Biochemist: The target is a DUF3572 family protein from Alphaproteobacteria: MPLRSKPDSPNPQVLALAALGWVLESQDRADRYLELTGMDPDTLRAGLGDPAVLVSAIEFLTNHEPDLIRAAEALAVTPEELVAAKDALTP

The starting binder is a nanobody, numbered sequentially: QVQLVETGGGLVQPGGSLKLSCAASGSISSFDIMGWYRQAPGKQRELVATMILGVAIISEDSVKGRFTISRDNAKNTVYLQMNSLKPEDTAVYYCNAIKFSGTITYYWGQGTQVTVSS

Computed backbone of the complex, before any changes:
């Protein structure tokens, strides 16, 4: 399934999953993410489809603007689109 | 010990197509995440496409309707179909896989060169 289900309208869950994937792409980022969230790797694995876990990945990025910008560039979206995906998945 | 092996790279003219393959050497294991990254000369490594929970995630910049990621679960192999290749696609393409089992284990291939030039 593509990151965008339409050319200019990203799917929030898919985009948030992509953001988590970017966080996990680097061991340094992944280690910081697990430390800050308190998750162990098995809990993360079980939660890959969980909106709360997906939101936490974007929150991790928003806590450090350079990471948010780099993730947005890597995913070919804007930082605002990442934040919008977080908001859409938050009750 | 598991290693990822990329195949399918090479020299191709602009407008051409290549299909990259990435398979584990040795015993087959289930990976949680598999993907493709590329690094062009003078640039940082960038995500091209990844597959998480069976969901294909493709960077809009790298694909613009040109690249498709797929996986053959029976062979534990991930593919990158690259169409309408452009000189700016020239890079070393790396396969990556991640497995969660008490820790996070990262697997990287050695890379395969893709050169798009007349």
């Amino acid at each position: 399934m593509p990151l965008r289900s339409k050319p200019d309208s990203p799917n929030p869950q898919v985009l948030a999953l992509a953001a988590l994937g970017w966080v996990l792409e680097s061991q340094d980022r992944a280690d910081r993410y697990l430390e800050l969230t308190g998750m162990d790797p098995d809990t993360l694995r079980a939660g890959l489809g969980d909106p709360a876990v997906l939101v936490s990945a974007i929150e991790f990025l928003t806590n450090h603007e350079p990471d948010l910008i780099r993730a947005a560039e890597a995913l070919a979206v804007t930082p605002e689109e990442l934040v919008a995906a977080k908001d859409a998945l938050t009750p | 010990q598991v290693q990822l092996v990329e195949t399918g790279g090479g020299l191709v003219q602009p407008g051409g197509s290549l299909k990259l393959s990435c398979a584990a050497s040795g015993s087959i294991s289930s990976f949680d995440i598999m993907g493709w990254y590329r690094q062009a000369p003078g640039k940082q490594r960038e995500l091209v496409a990844t597959m998480i929970l069976g969901v294909a995630i493709i960077s809009e910049d790298s694909v613009k309707g040109r690249f498709t990621i797929s996986r053959d679960n029976a062979k534990n192999t991930v593919y990158l179909q690259m169409n309408s290749l452009k000189p700016e696609d020239t890079a070393v393409y790396y396969c990556n896989a991640i497995k969660f089992s008490g820790t996070i284990t990262y697997y990287w291939g050695q890379g395969t060169q893709v050169t798009v030039s007349s």

Where do they meet?

Structural biologist: On a mostly helical surface. The binder's CDR2 covers target Val14, Leu17 and Ala18, beside the N-terminal loop. CDR3 reaches target Leu24, Gln27, Leu34 and the stretch from Pro41 to Arg45, while the framework meets target Glu25. Every structure and outcome here is computed, not measured.

Biochemist: In CDR3, Ile104 packs against target Leu34 and Pro41. Would I104Y compromise the hold?

Structural biologist: Yes, predicted binding falls sharply, and no reliable pose emerges. The larger ring may not fit these surroundings.

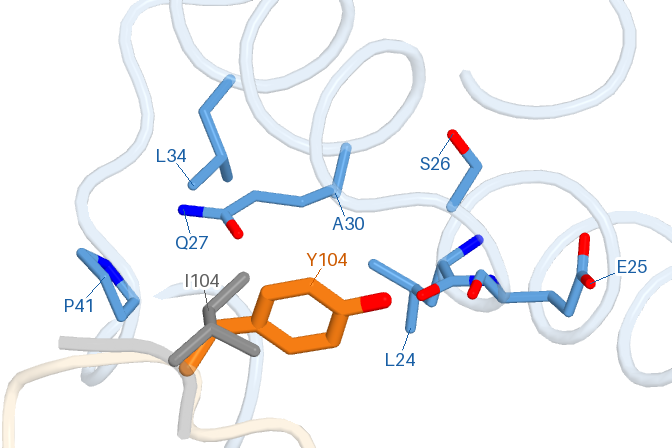
I104Y overlaid on the earlier pose near Leu34 and Pro41, with the old side chain gray, the new one orange and target residues blue. Throughout, dashed lines are the polar contacts of just the one model drawn; the discussion ignores those that don't recur across predictions.

Biochemist: CDR2's Ile52 touches target Leu17, Ile57 touches Leu3, Leu17 and Ala18, and CDR3's Ser101 grazes Asp42. What does I52V+I57Q+S101K do?

Structural biologist: It greatly loosens the modelled interaction, leaving no dependable pose. Polar glutamine on that hydrophobic patch is a suspect, though it isn't isolated.

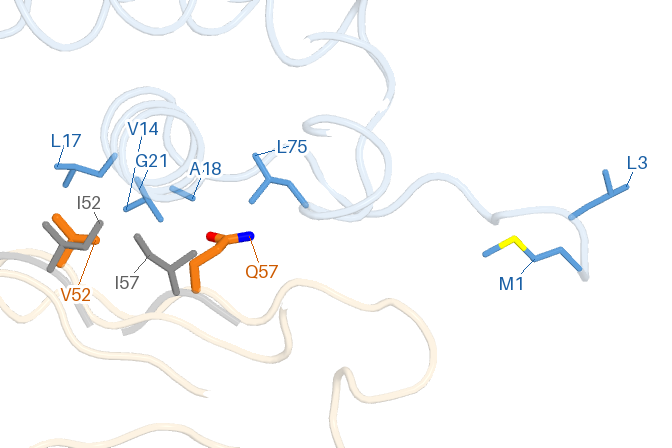
I57Q and I52V near target Leu3, Leu17 and Ala18.

Biochemist: Val55 in CDR2 rests on target Val14 and Leu17. Should V55A bind worse than the baseline?

Structural biologist: Yes, worse in the prediction. Alanine keeps no steady contact, probably being too short to reach the helix.

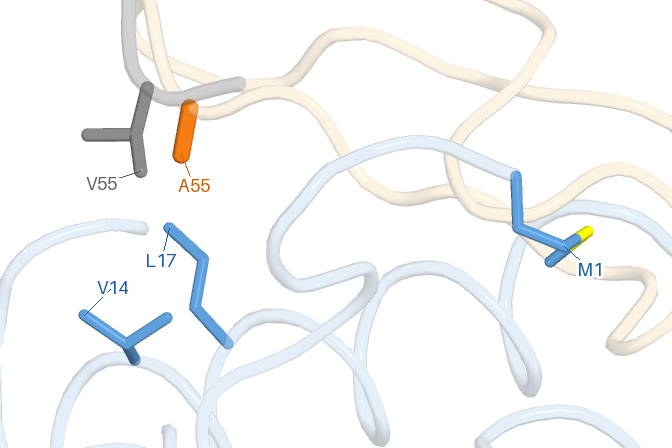
V55A near target Val14 and Leu17.

Biochemist: CDR3's Tyr106 hydrogen-bonds to the target's Leu24 backbone and leans on Gln27. Y106N: good idea or bad?

Structural biologist: Good: predicted affinity rises, making this the baseline. Asparagine keeps that bond, adds a backbone hydrogen bond to Gln27, and fits against Glu25 and Ser26. Framework Glu46 and Leu47 gain contacts around target Ala74, although some others lapse. The compact amide may let the binder settle closer.

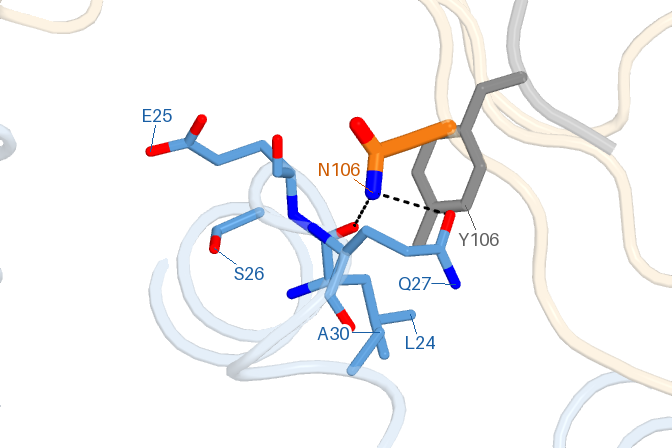
Y106N beside target Leu24, Glu25, Ser26 and Gln27.

Biochemist: Val55 now touches target Met1. In CDR3, Asn96 grazes Glu25, and Phe100 lies against Leu24, Leu44 and Arg45. Would V55I+N96S+F100D hurt?

Structural biologist: Yes, it's predicted to hurt badly, with no trustworthy pose. Burying aspartate against leucines could be costly, but the other mutations may contribute.

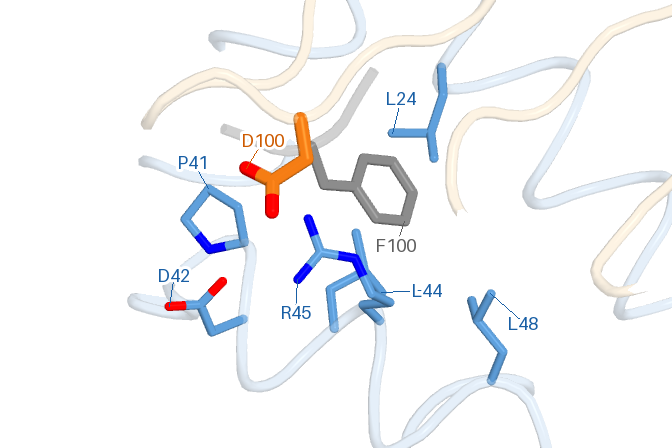
F100D overlaid on the earlier pose near target Leu24, Leu44 and Arg45.

Biochemist: CDR2's Leu53 contacts target Leu48, CDR3's Thr103 brushes Asp31, Leu34 and Pro41, and Asn106 bonds to Leu24 and Gln27. Is L53K+T103K+N106F worth synthesizing?

Structural biologist: No, it probably binds far worse, and its placement is uncertain. It puts charges near hydrophobic residues and removes the amide; any of these could matter.

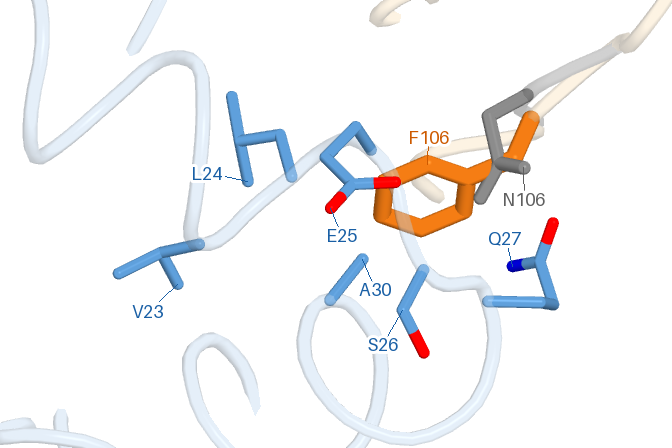
N106F overlaid on the earlier pose near target Leu24 and Gln27.

Biochemist: CDR1's Asp32 forms a salt bridge with target Arg45, CDR2's Ile58 pairs backbones with Met1 and Leu3, and Phe100 covers Leu24, Leu44 and Arg45. Would D32Y+I58L+F100D weaken the hold?

Structural biologist: Very likely, and severely; no convincing pose remains. Tyrosine cannot form that salt bridge, and F100D recurs, though again never alone.

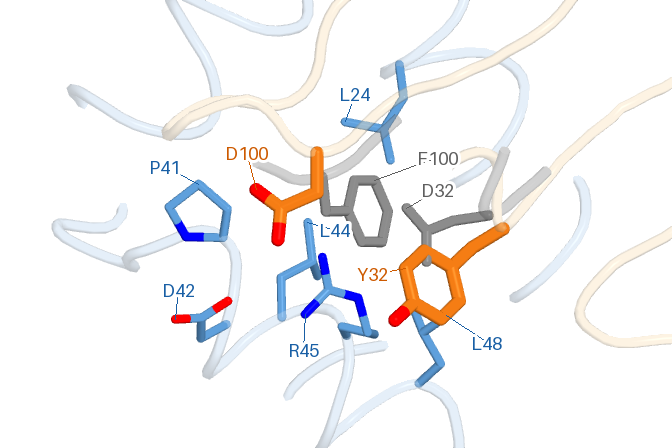
F100D and D32Y overlaid on the earlier pose near target Leu44 and Arg45.

Biochemist: CDR2's Ala56 pairs backbones with target Met1, Ile58 with Met1 and Leu3, and Asn106 bonds to Leu24 and Gln27. What does A56G+I58L+N106M do?

Structural biologist: It loosens the predicted interaction and shifts the pose. Gly56 has no steady partner, Leu58 moves to target Gln13 and Leu17, and Met106 touches Gly21, Leu24 and Glu25. Lost hydrogen bonds at all these positions may explain it.

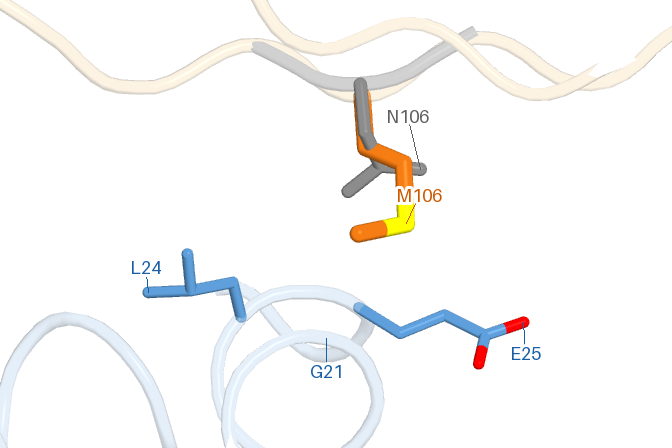
N106M near target Gly21, Leu24 and Glu25, with the old binder overlaid on the new pose.

Biochemist: Asn106 spans target Leu24 through Gln27. Should N106H alone bind worse than the baseline?

Structural biologist: Yes, far worse in the model. Histidine hydrogen-bonds to target Leu24, Glu25 and Gln27, yet distant Ile58 loses its backbone pairing. The local contacts don't explain the drop; perhaps the ring tilts the binder.

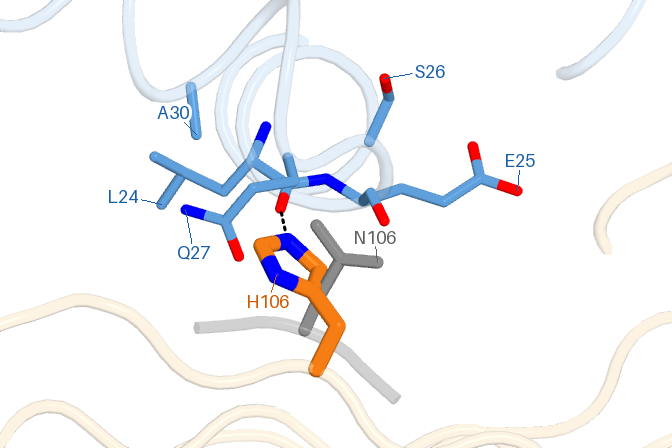
N106H beside target Leu24, Glu25 and Gln27.

Biochemist: On this baseline, Ile104 contacts target Leu24, Ala30, Leu34 and Pro41, with a backbone bond to Gln27. Is I104Y a good idea here?

Structural biologist: It is: computed affinity rises, and the baseline now carries Y106N+I104Y. Tyr104 hydrogen-bonds to the target's Leu24 backbone, which Asn106 releases, and packs against Leu24, Gln27 and Ala30. Only position 106 differs from the first step, so there may be room for just one tyrosine here.

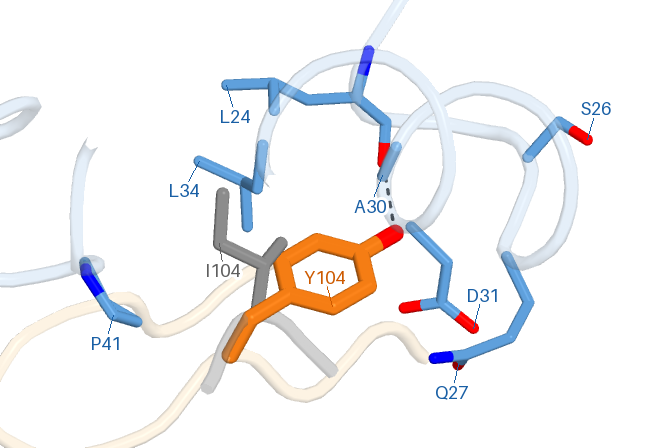
I104Y beside target Leu24, Gln27 and Ala30.

Biochemist: Ile58 still pairs with target Met1 and Leu3. Would I58V hurt?

Structural biologist: No real effect is predicted, and the baseline stays. Valine keeps the same bonds, presumably because they use only the backbone.

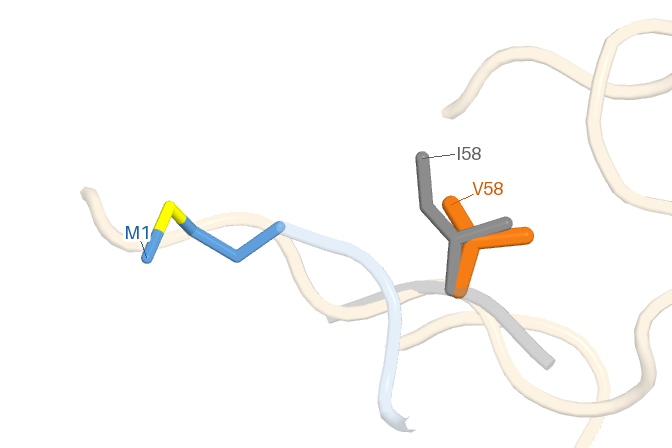
I58V beside target Met1.

Biochemist: Ile33 in CDR1 just grazes target Leu24. Is I33L worth making?

Structural biologist: Probably not; modelled binding looks unchanged, so Ile33 stays. Leucine brushes target Gly21 instead, suggesting a peripheral position.

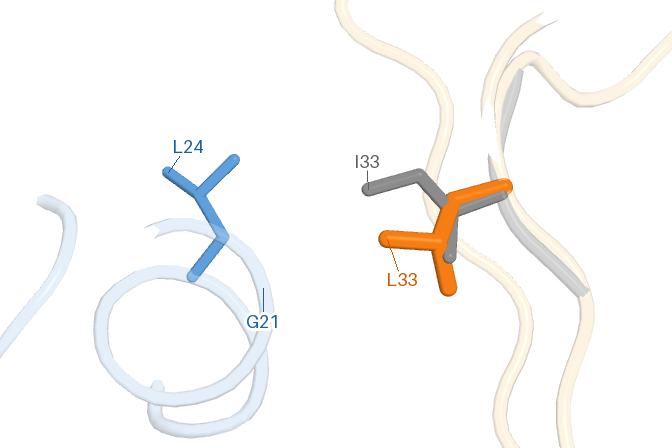
I33L near target Gly21 and Leu24.

Biochemist: Tyr104 bonds to target Leu24 and covers Gln27 and Ala30. Would Y104A compromise the hold?

Structural biologist: Yes, the predicted loss is large. Alanine offers only a backbone bond to target Gln27, so the ring's packing and the Leu24 bond probably matter.

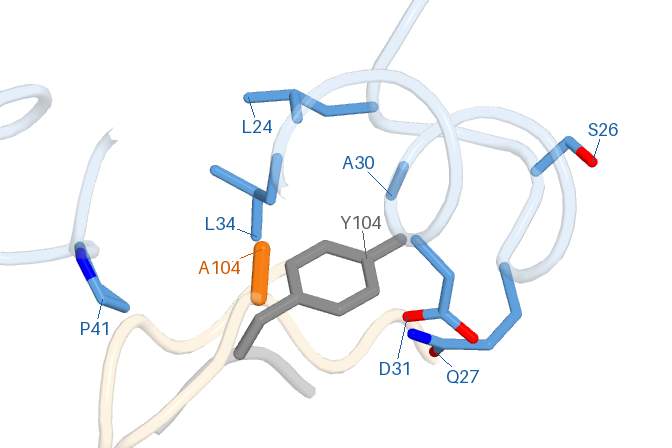
Y104A near target Leu24, Gln27 and Ala30.

Biochemist: Leu53 touches target Arg45 and Leu48, Tyr104 holds Leu24, and Asn106 now bonds to Glu25's backbone. What does L53F+Y104P+N106L do?

Structural biologist: It drastically loosens the computed interaction, leaving no credible pose. Neither proline nor leucine has a hydrogen-bonding side chain, a plausible cause, though the mutations can't be separated.

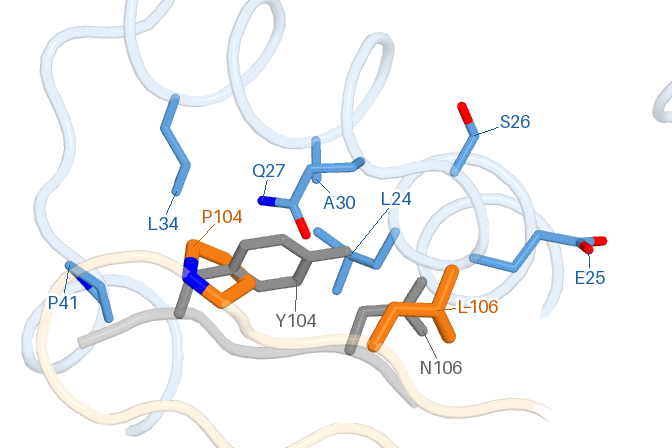
Y104P and N106L near target Leu24, Glu25 and Gln27.

Biochemist: Asn106 sits against target Glu25, bonded to its backbone. Should N106D bind worse than the baseline?

Structural biologist: Yes, much worse by prediction, with no settled pose. Aspartate is similar in size, but lacks the amide's hydrogen-bond donor and may repel Glu25.

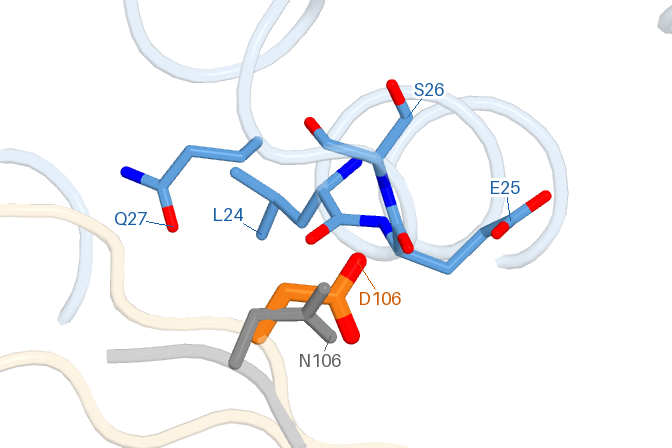
N106D overlaid on the earlier pose beside target Glu25.

Biochemist: Leu53 touches target Arg45 and Leu48, Ile58 pairs with Met1 and Leu3, and Phe100 contacts Leu24, Pro41, Leu44, Arg45 and Leu48. L53G+I58V+F100L: good idea or bad?

Structural biologist: Good: predicted affinity rises, and all three are kept. Gly53 only skims target Leu17 and Leu48, Val58 retains its pairing, and Leu100 packs against Pro41, Leu44 and Arg45. Tyr104 gains target Pro41, while Asp32 loses its salt bridge. I58V alone changes little, so reduced crowding at 53 or 100 may be responsible.

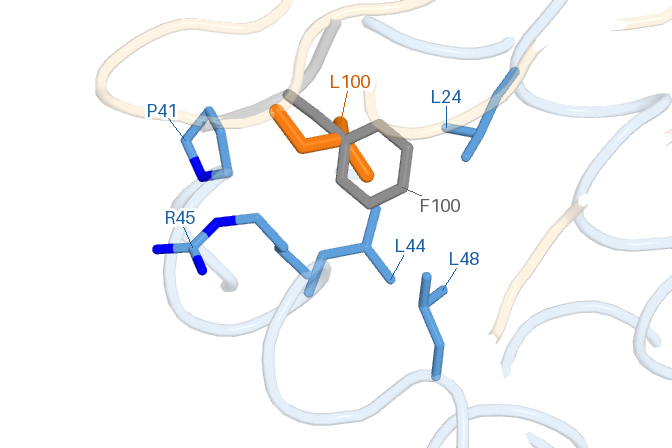
F100L near target Pro41, Leu44 and Arg45.

Biochemist: Which design comes out best overall?

Structural biologist: That one, L53G+I58V+F100L+I104Y+Y106N. It has a confidently modelled interface and is predicted to bind far better than the start: QVQLVETGGGLVQPGGSLKLSCAASGSISSFDIMGWYRQAPGKQRELVATMIGGVAIVSEDSVKGRFTISRDNAKNTVYLQMNSLKPEDTAVYYCNAIKLSGTYTNYWGQGTQVTVSS

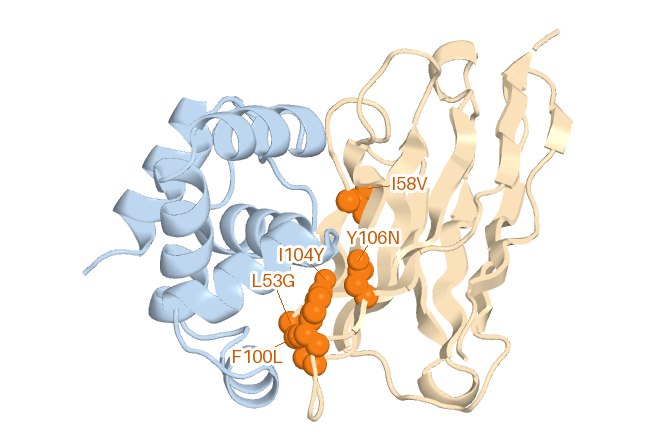
The final complex, with the target pale blue, the binder pale orange and side chains that differ from the start as orange spheres.

Biochemist: So what does this target want?

Structural biologist: The predictions favor hydrophobic side chains at binder positions 52, 55 and 57, over the patch around target Leu17, with the backbone at 56 and 58 paired to the target's N-terminal loop. Position 58 accepts isoleucine or valine, and 53 can be glycine. In CDR3, they favor a hydrophobic residue such as leucine at 100, against target Pro41, Leu44 and Arg45. They also favor tyrosine at 104, bonding to target Leu24, together with a small neutral amide at 106, beside Glu25. The framework adds contacts at target Glu25 and from Arg70 to Leu75.

They argue against alanine at 55 or 104, histidine or aspartate at 106, and tyrosines at 104 and 106 together. Glutamine at 57 and aspartate at 100 also look risky, though both appear only alongside other mutations.